User: My target is a fumarylacetoacetase-like C-terminal domain-containing protein from Bacteroidales: MKVLVYGRTPDAPLSGNQRVDLMPDSAIIKDGKPFFVPPFSERWNYRVGIVARICRLGKNIGRKFAPRYVDAVGICLLTEPVDAMERAAAHNALLQAYEGAVILGDISRSEFGVAKVGDIELTLGDEIERIYDIVADASRYCTMKIGDLIVSSSIAGGTLEIGQELTGTIDGTPALTVRVR

The starting minibinder is: GDPFFDEDFTDEERRALREAYRIIIDEYDRNGGGGDAFRAALLAIVKKFRANIMRAFFGDPDDDDEFSDDDIAEHIANQMKSPEFREELRDAAQ

Structure prediction before any mutation:
Amino acid sequence: MKVLVYGRTPDAPLSGNQRVDLMPDSAIIKDGKPFFVPPFSERWNYRVGIVARICRLGKNIGRKFAPRYVDAVGICLLTEPVDAMERAAAHNALLQAYEGAVILGDISRSEFGVAKVGDIELTLGDEIERIYDIVADASRYCTMKIGDLIVSSSIAGGTLEIGQELTGTIDGTPALTVRVR
Amino acid sequence: GDPFFDEDFTDEERRALREAYRIIIDEYDRNGGGGDAFRAALLAIVKKFRANIMRAFFGDPDDDDEFSDDDIAEHIANQMKSPEFREELRDAAQ
């Protein structure tokens, strides 16, 4: 299982114009587990993302068919090691390979609703359309396999501080909890 | 799960799908790949087995108007570009 994270660069076409991070499954921590802040960076941020699970094998997936490859969606947090990223001379995949690079919320079959993390609100229906574009784009490069995760990063986020607790809901129902330690 | 067969398929449905998969593979091999001749043959296969193909590939054939036969054939032809997909389809055709 792999995780593909598409960043969000405003006014840029999806294909070839977005930062794309490929993450190992060991980078995921599940809802309810603590995020232990890795020692290689002192300043940490997070971004809110919408995550989708792939349910079918496919490559070169046409955009019209992409919805058939997704069976669950949810909230995730994408953690960022700010000073380590500032020091890197080039893109360094190890800076998104640590445990907790993706904090995975509860995923469900509902493609509708309002996701909230603090003051941040995302409409799942709007974000899922970008997920479908991502599925079509990413499948041109690699095979989508059952259990793979596709993440559409938002530009919205905040700082991570030791002792913080972050919670997320979908239409008021708890969907994500993480303590930063 | 099995990417090419639903658990709920009857023996008759499974037999029909294996026939369809075998014909797809045979036409791909006969035409030396996924070119226009293969795509034309694939369209005929989709027309004959549409409901079973939609159920097998997507789990629910309840909206036949959402995708044309040409859409489905083009989608399968794109899947056939993957050697991994072709090997799994060959296994399913057994």

How does it sit on the target?

Expert: It lies against a target loop running from Arg56 to Gly62 and the adjoining helical residues Lys64, Phe65, Arg68 and Tyr69, a surface mixing positive charges with hydrophobic patches. The binder touches it with helices 2, 3 and 4 and their connecting loops. All structures and outcomes here are computed predictions about the interface, not measurements.

User: Binder Gln79, in helix 3, hydrogen-bonds to the backbone of target Lys59. Should Q79D be considered a gain-of-binding variant?

Expert: No, it is predicted to lose binding, and the starting sequence remains the working design. The variant cannot be placed reliably on the target. Aspartate is shorter and cannot donate a side-chain hydrogen bond, so it probably fails to replace the amide.

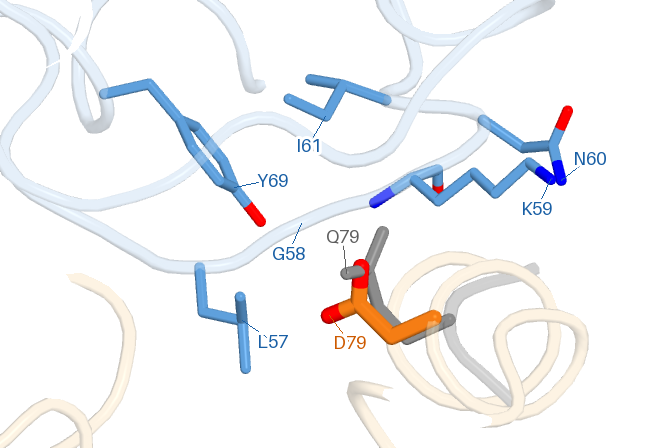
Q79D, with the old side chain gray, the new one orange, and target residues including Lys59 and Tyr69 blue. Here and below, any dashes link polar atoms that lie close in one sampled model; the text follows the consensus of the predictions, so the two can differ.

User: Binder Ile25, in helix 1, has no consistent contact with the target. What would you expect I25V to do to binding strength, if anything?

Expert: Probably nothing, as the prediction is about the same. Valine also makes no lasting contact, so the missing methyl group likely goes unnoticed at the interface. Ile25 stays.

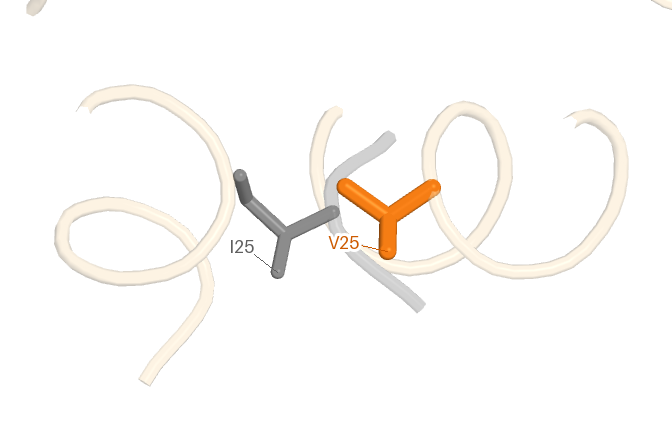
I25V, with no target residue near enough to draw.

User: Binder Phe57, in helix 2, hydrogen-bonds through its backbone to target Arg56. How does F57W look for binding?

Expert: Unremarkable, with predicted binding essentially unchanged. Tryptophan makes the same backbone bond, which presumably depends little on which ring is attached. Phe57 is retained.

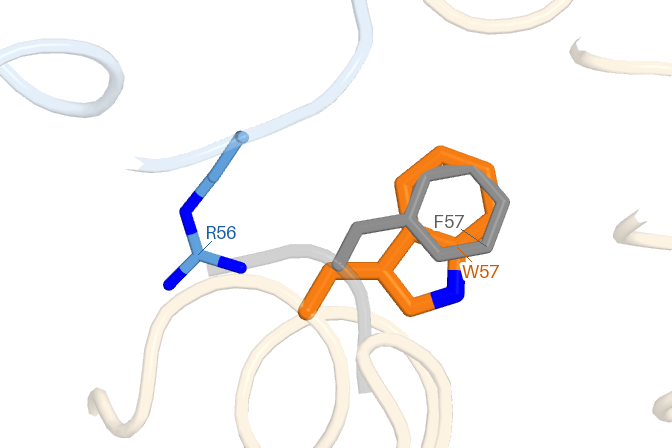
F57W beside target Arg56.

User: Binder Ile72, in helix 3, only grazes target Phe65. Does I72P count as a gain-of-binding variant?

Expert: No, it loses predicted binding and is set aside. No dependable bound arrangement emerges. Proline lacks the backbone NH that a helix uses for hydrogen bonding, so it may distort helix 3 and displace neighboring contact residues.

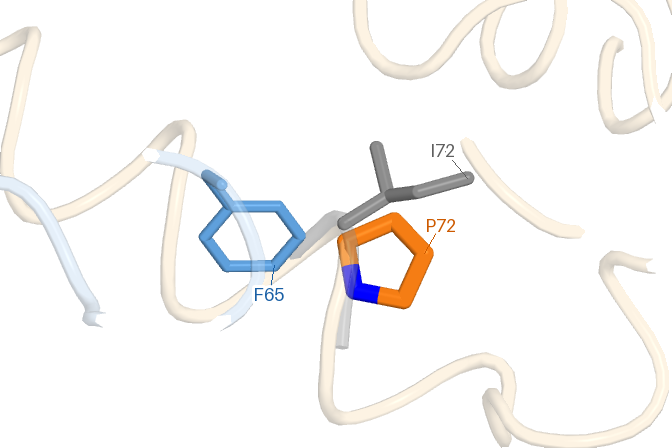
I72P beside target Phe65.

User: Binder His75, in helix 3, rests against target Ile61, Phe65 and Tyr69 and hydrogen-bonds to that tyrosine. What would you expect from H75Q?

Expert: Much stronger predicted binding, making this the working design. Gln75 gives up target Tyr69 but keeps Ile61 and Phe65, and hydrogen-bonds to the backbone of Asn60 and Gly62. Its flexible amide, both donor and acceptor, seems to match that loop better than a rigid ring. Elsewhere, binder Pro3 and Phe4 meet target Leu57 and binder Phe58 reaches target Tyr69, while binder Phe57 loses its backbone bond.

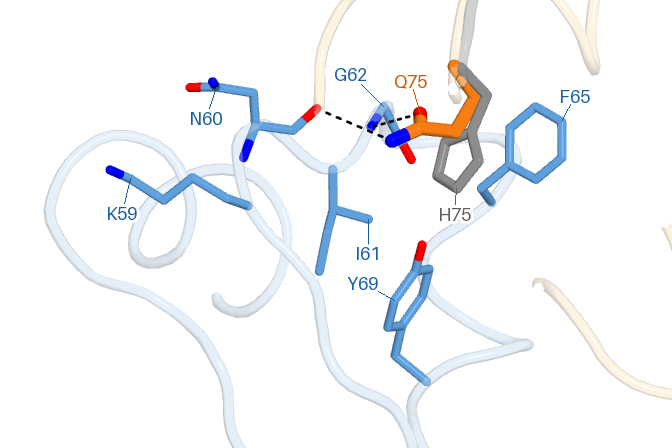
H75Q with target Asn60, Ile61, Gly62, Phe65 and Tyr69.

User: Binder Asp71, in helix 3, touches target Lys64 and Phe65, forming a salt bridge with the lysine. How does D71E look?

Expert: Promising: modelled binding improves, and the mutation is carried forward. Glu71 keeps the same partners, and the backbone of binder Glu66 gains a hydrogen bond to target Lys64. The extra methylene may let the charges pair more comfortably.

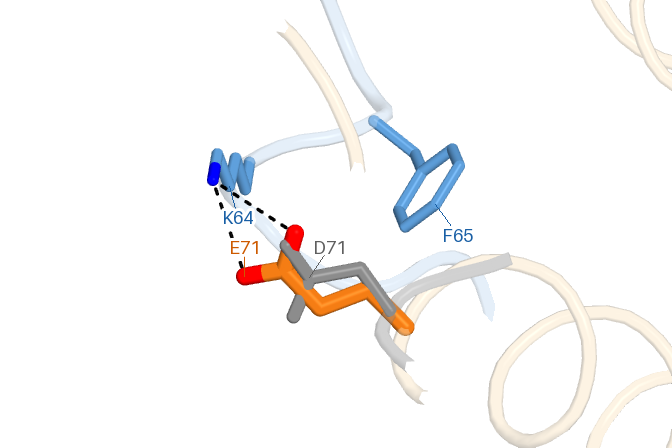
D71E with target Lys64 and Phe65.

User: Binder Phe58, in helix 2, nestles against target Phe65, Arg68 and Tyr69. Should F58A be considered a gain-of-binding variant?

Expert: No, predicted binding falls sharply, so Phe58 stays. Alanine merely brushes target Arg68, probably leaving a gap where the ring sat. Binder Ala56 and Ile72 pick up contacts, but binder Asp60 and Asp62 lose their bonds to target Arg68, and binder Glu71 leaves target Phe65.

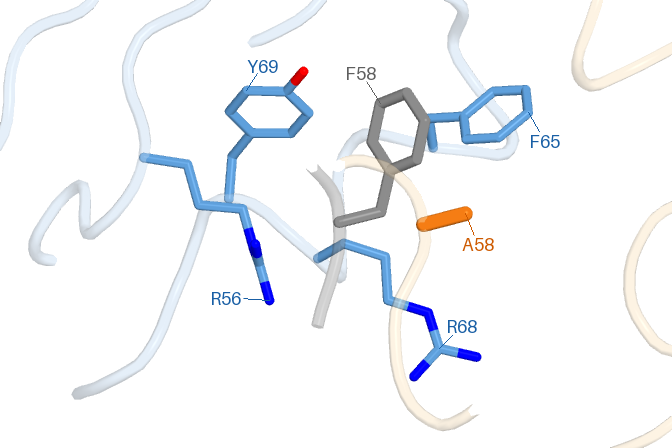
F58A with target Arg56, Phe65, Arg68 and Tyr69.

User: What would you expect if F58L puts leucine in place of that same ring?

Expert: Probably weaker binding, by the prediction, so the working design is unchanged. Leucine still lies against target Phe65 and Tyr69, but meets Arg68 through a backbone hydrogen bond instead of packing. Binder Glu66 loses its bond to target Lys64. Leucine plausibly fills the space better than alanine, though less fully than a flat aromatic ring.

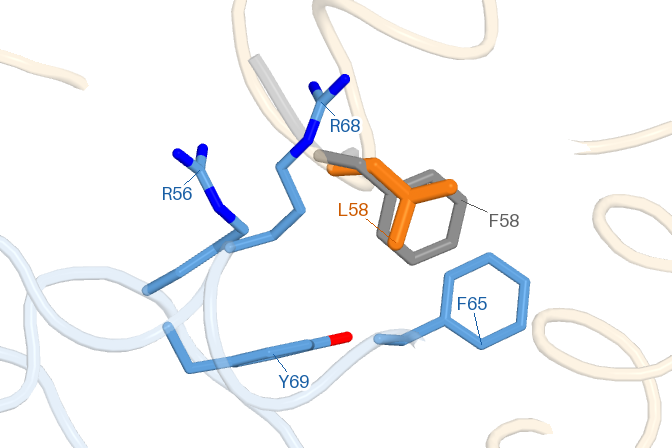
F58L with target Arg56, Phe65, Arg68 and Tyr69.

User: Binder Gln75 bonds to the target backbone at Asn60 and Gly62 and touches Ile61 and Phe65. How does Q75F look for binding?

Expert: Very poor; predicted binding deteriorates greatly, and Gln75 is kept. The variant's placement is too uncertain to read contacts from. A phenyl ring cannot make the amide's hydrogen bonds and may crowd the loop.

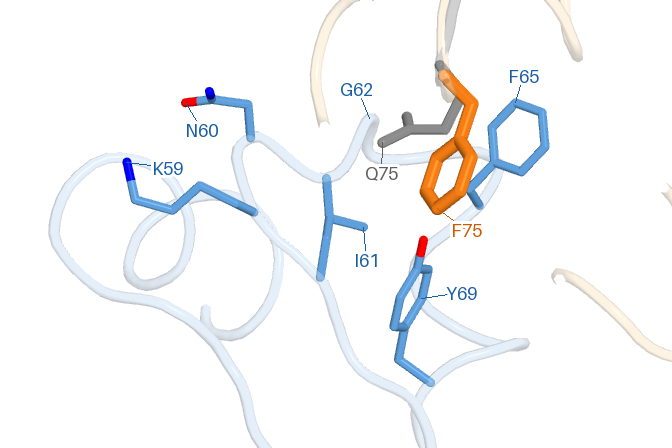
Q75F laid onto the earlier design's pose, with target Asn60, Ile61, Gly62 and Phe65.

User: Binder Gln79 now hydrogen-bonds to target Tyr69 as well as the Lys59 backbone. Is Q79L a gain-of-binding variant?

Expert: No, it is expected to lose binding and is not adopted. Leucine sits against target Gly58 with neither bond, suggesting that nonpolar contact cannot replace the amide. Binder Asn78 gains contacts with target Asn60, but binder Phe4 leaves target Leu57, and binder Phe58 loses its packing against target Arg68 and Tyr69.

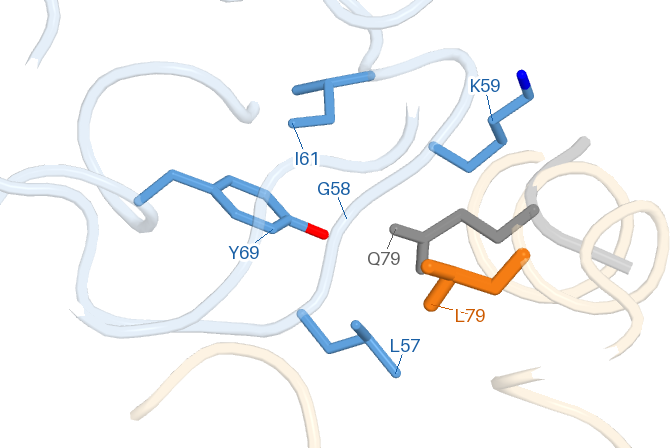
Q79L with target Gly58, Lys59 and Tyr69.

User: What would you expect from Q79W, replacing the same hydrogen-bonding glutamine?

Expert: Far weaker predicted binding, so Gln79 remains. No trustworthy complex emerges. Tryptophan is probably too bulky here and, like aspartate and leucine, cannot reproduce glutamine's combination of reach and hydrogen bonding.

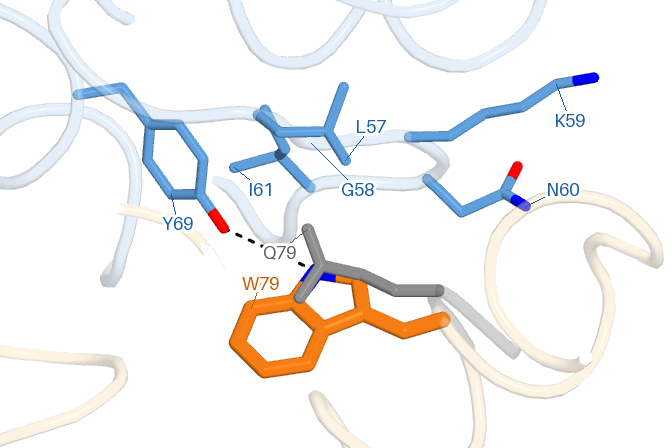
Q79W with target Leu57 through Ile61 and Tyr69.

User: Binder Phe85, in helix 4, leans on target Leu57. How does F85Y look for binding?

Expert: Promising: computed binding improves, and Tyr85 joins the working design. It covers target Gly58 as well as Leu57. The backbones of binder Phe4 and Phe58 gain hydrogen bonds to target Arg56 and Arg68, respectively, while binder Asp62 loses its salt bridge to the latter. The added hydroxyl shows no hydrogen bond to the target, so the benefit may come from a closer fit along the loop.

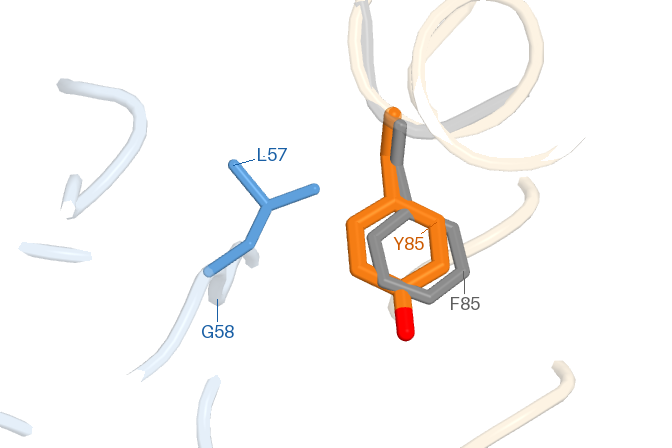
F85Y with target Leu57 and Gly58.

User: Binder Asp62, in a loop, now has only glancing contact with target Arg68. Should D62E be considered a gain-of-binding variant?

Expert: No, it is predicted to be neutral, and Asp62 stays. Glutamate finds no stable partner, although the backbone of binder Gly59 gains a bond to target Arg68. This side chain probably contributes little in the working design.

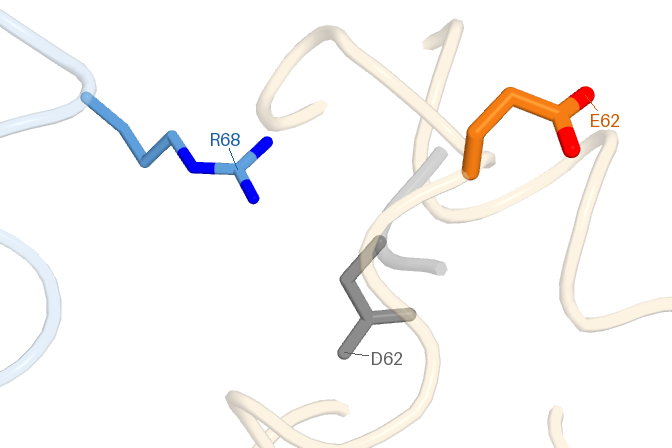
D62E near target Arg68.

User: Binder Asn78, in helix 3, hydrogen-bonds through its backbone to target Asn60. What would you expect N78R to do to binding?

Expert: Probably weaken it, according to the prediction, so Asn78 is retained. Arginine keeps that bond, lies against target Asn60 and bonds to its backbone, while binder Gly59 gains a bond to target Arg68. However, binder Phe4 loses its bond to target Arg56, and binder Glu84 loses hold of target Thr143. Those losses, or adding positive charge near a positive surface, may outweigh the gains.

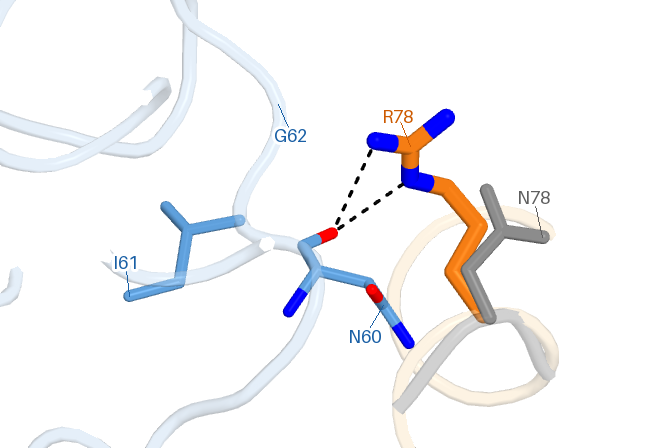
N78R with target Asn60, Ile61 and Gly62.

User: Binder Glu71 lies against target Lys64 and Phe65 and pairs with the lysine's charge. How does E71Q look?

Expert: Very poor; modelled binding drops steeply, and Glu71 stays. Glutamine retains only target Phe65. Since it is nearly the same size as glutamate, the missing charge is the likely cause. Binder Glu84 also parts from target Thr143 and Lys145.

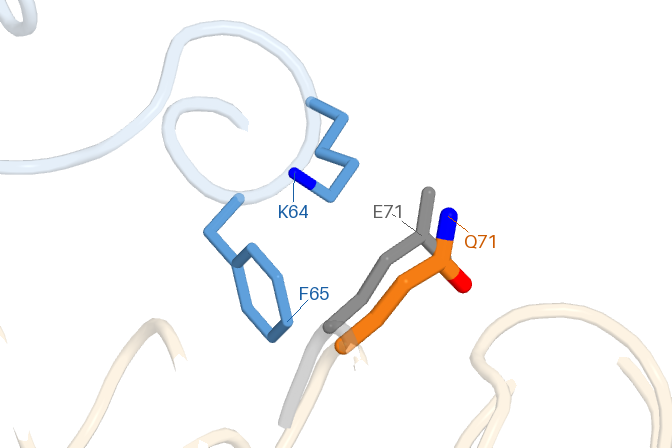
E71Q with target Lys64 and Phe65.

User: Binder Gln75 still holds the target backbone at Asn60 and Gly62, beside Ile61 and Phe65. Is Q75H a gain-of-binding variant in this background?

Expert: No, it loses a great deal of predicted binding, so Gln75 remains. Histidine resumes its original contacts, including target Tyr69, without bonding to the loop backbone. Binder Gln79 loses its bond to that tyrosine, binder Asp60 loses its bond to target Arg68, and binder Phe58 switches its backbone bond from target Arg68 to Arg56. As with phenylalanine, a ring seems unable to stand in for the amide.

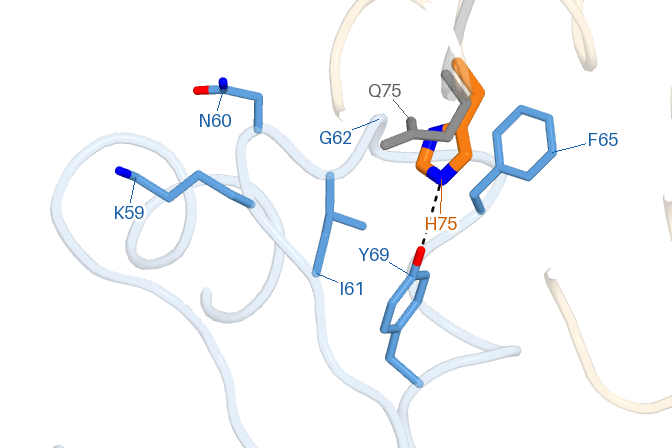
Q75H with target Asn60, Ile61, Gly62, Phe65 and Tyr69.

User: Which design comes out best overall?

Expert: The H75Q/D71E/F85Y variant, predicted to bind far better than the start, with a confidently modelled interface. Its sequence is: GDPFFDEDFTDEERRALREAYRIIIDEYDRNGGGGDAFRAALLAIVKKFRANIMRAFFGDPDDDDEFSDDEIAEQIANQMKSPEYREELRDAAQ

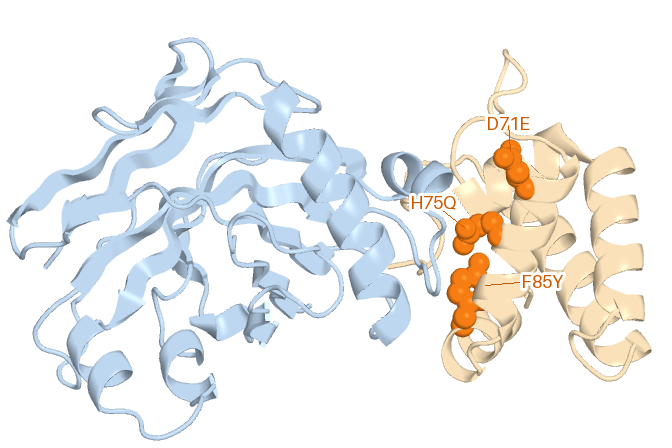
The final complex, with the target pale blue, the binder pale orange and the H75Q/D71E/F85Y side chains as orange spheres.

User: What does this target want from a binder?

Expert: The predictions favor well-fitted polar side chains along binder helix 3. Position 75 does best with glutamine, bonding to the target backbone at Asn60 and Gly62, and so does position 79, linking the target's Lys59 backbone and Tyr69. Position 71 prefers a negative charge for target Lys64, with glutamate ahead of aspartate.

They also favor aromatic rings on either side: binder Phe58 against target Phe65, Arg68 and Tyr69, and binder Tyr85 over target Leu57 and Gly58. Binder Glu66 and Glu84 form salt bridges with target Arg68 and Lys145, respectively, though no variant tests them directly.

In the binder, the predictions argue against shrinking Phe58, neutralizing Glu71, putting rings at 75 or 79, using aspartate or leucine at 79, and introducing proline at 72 or arginine at 78. Conservative swaps at 25, 57 and 62, whose side chains hardly engage the target, leave expected binding about the same.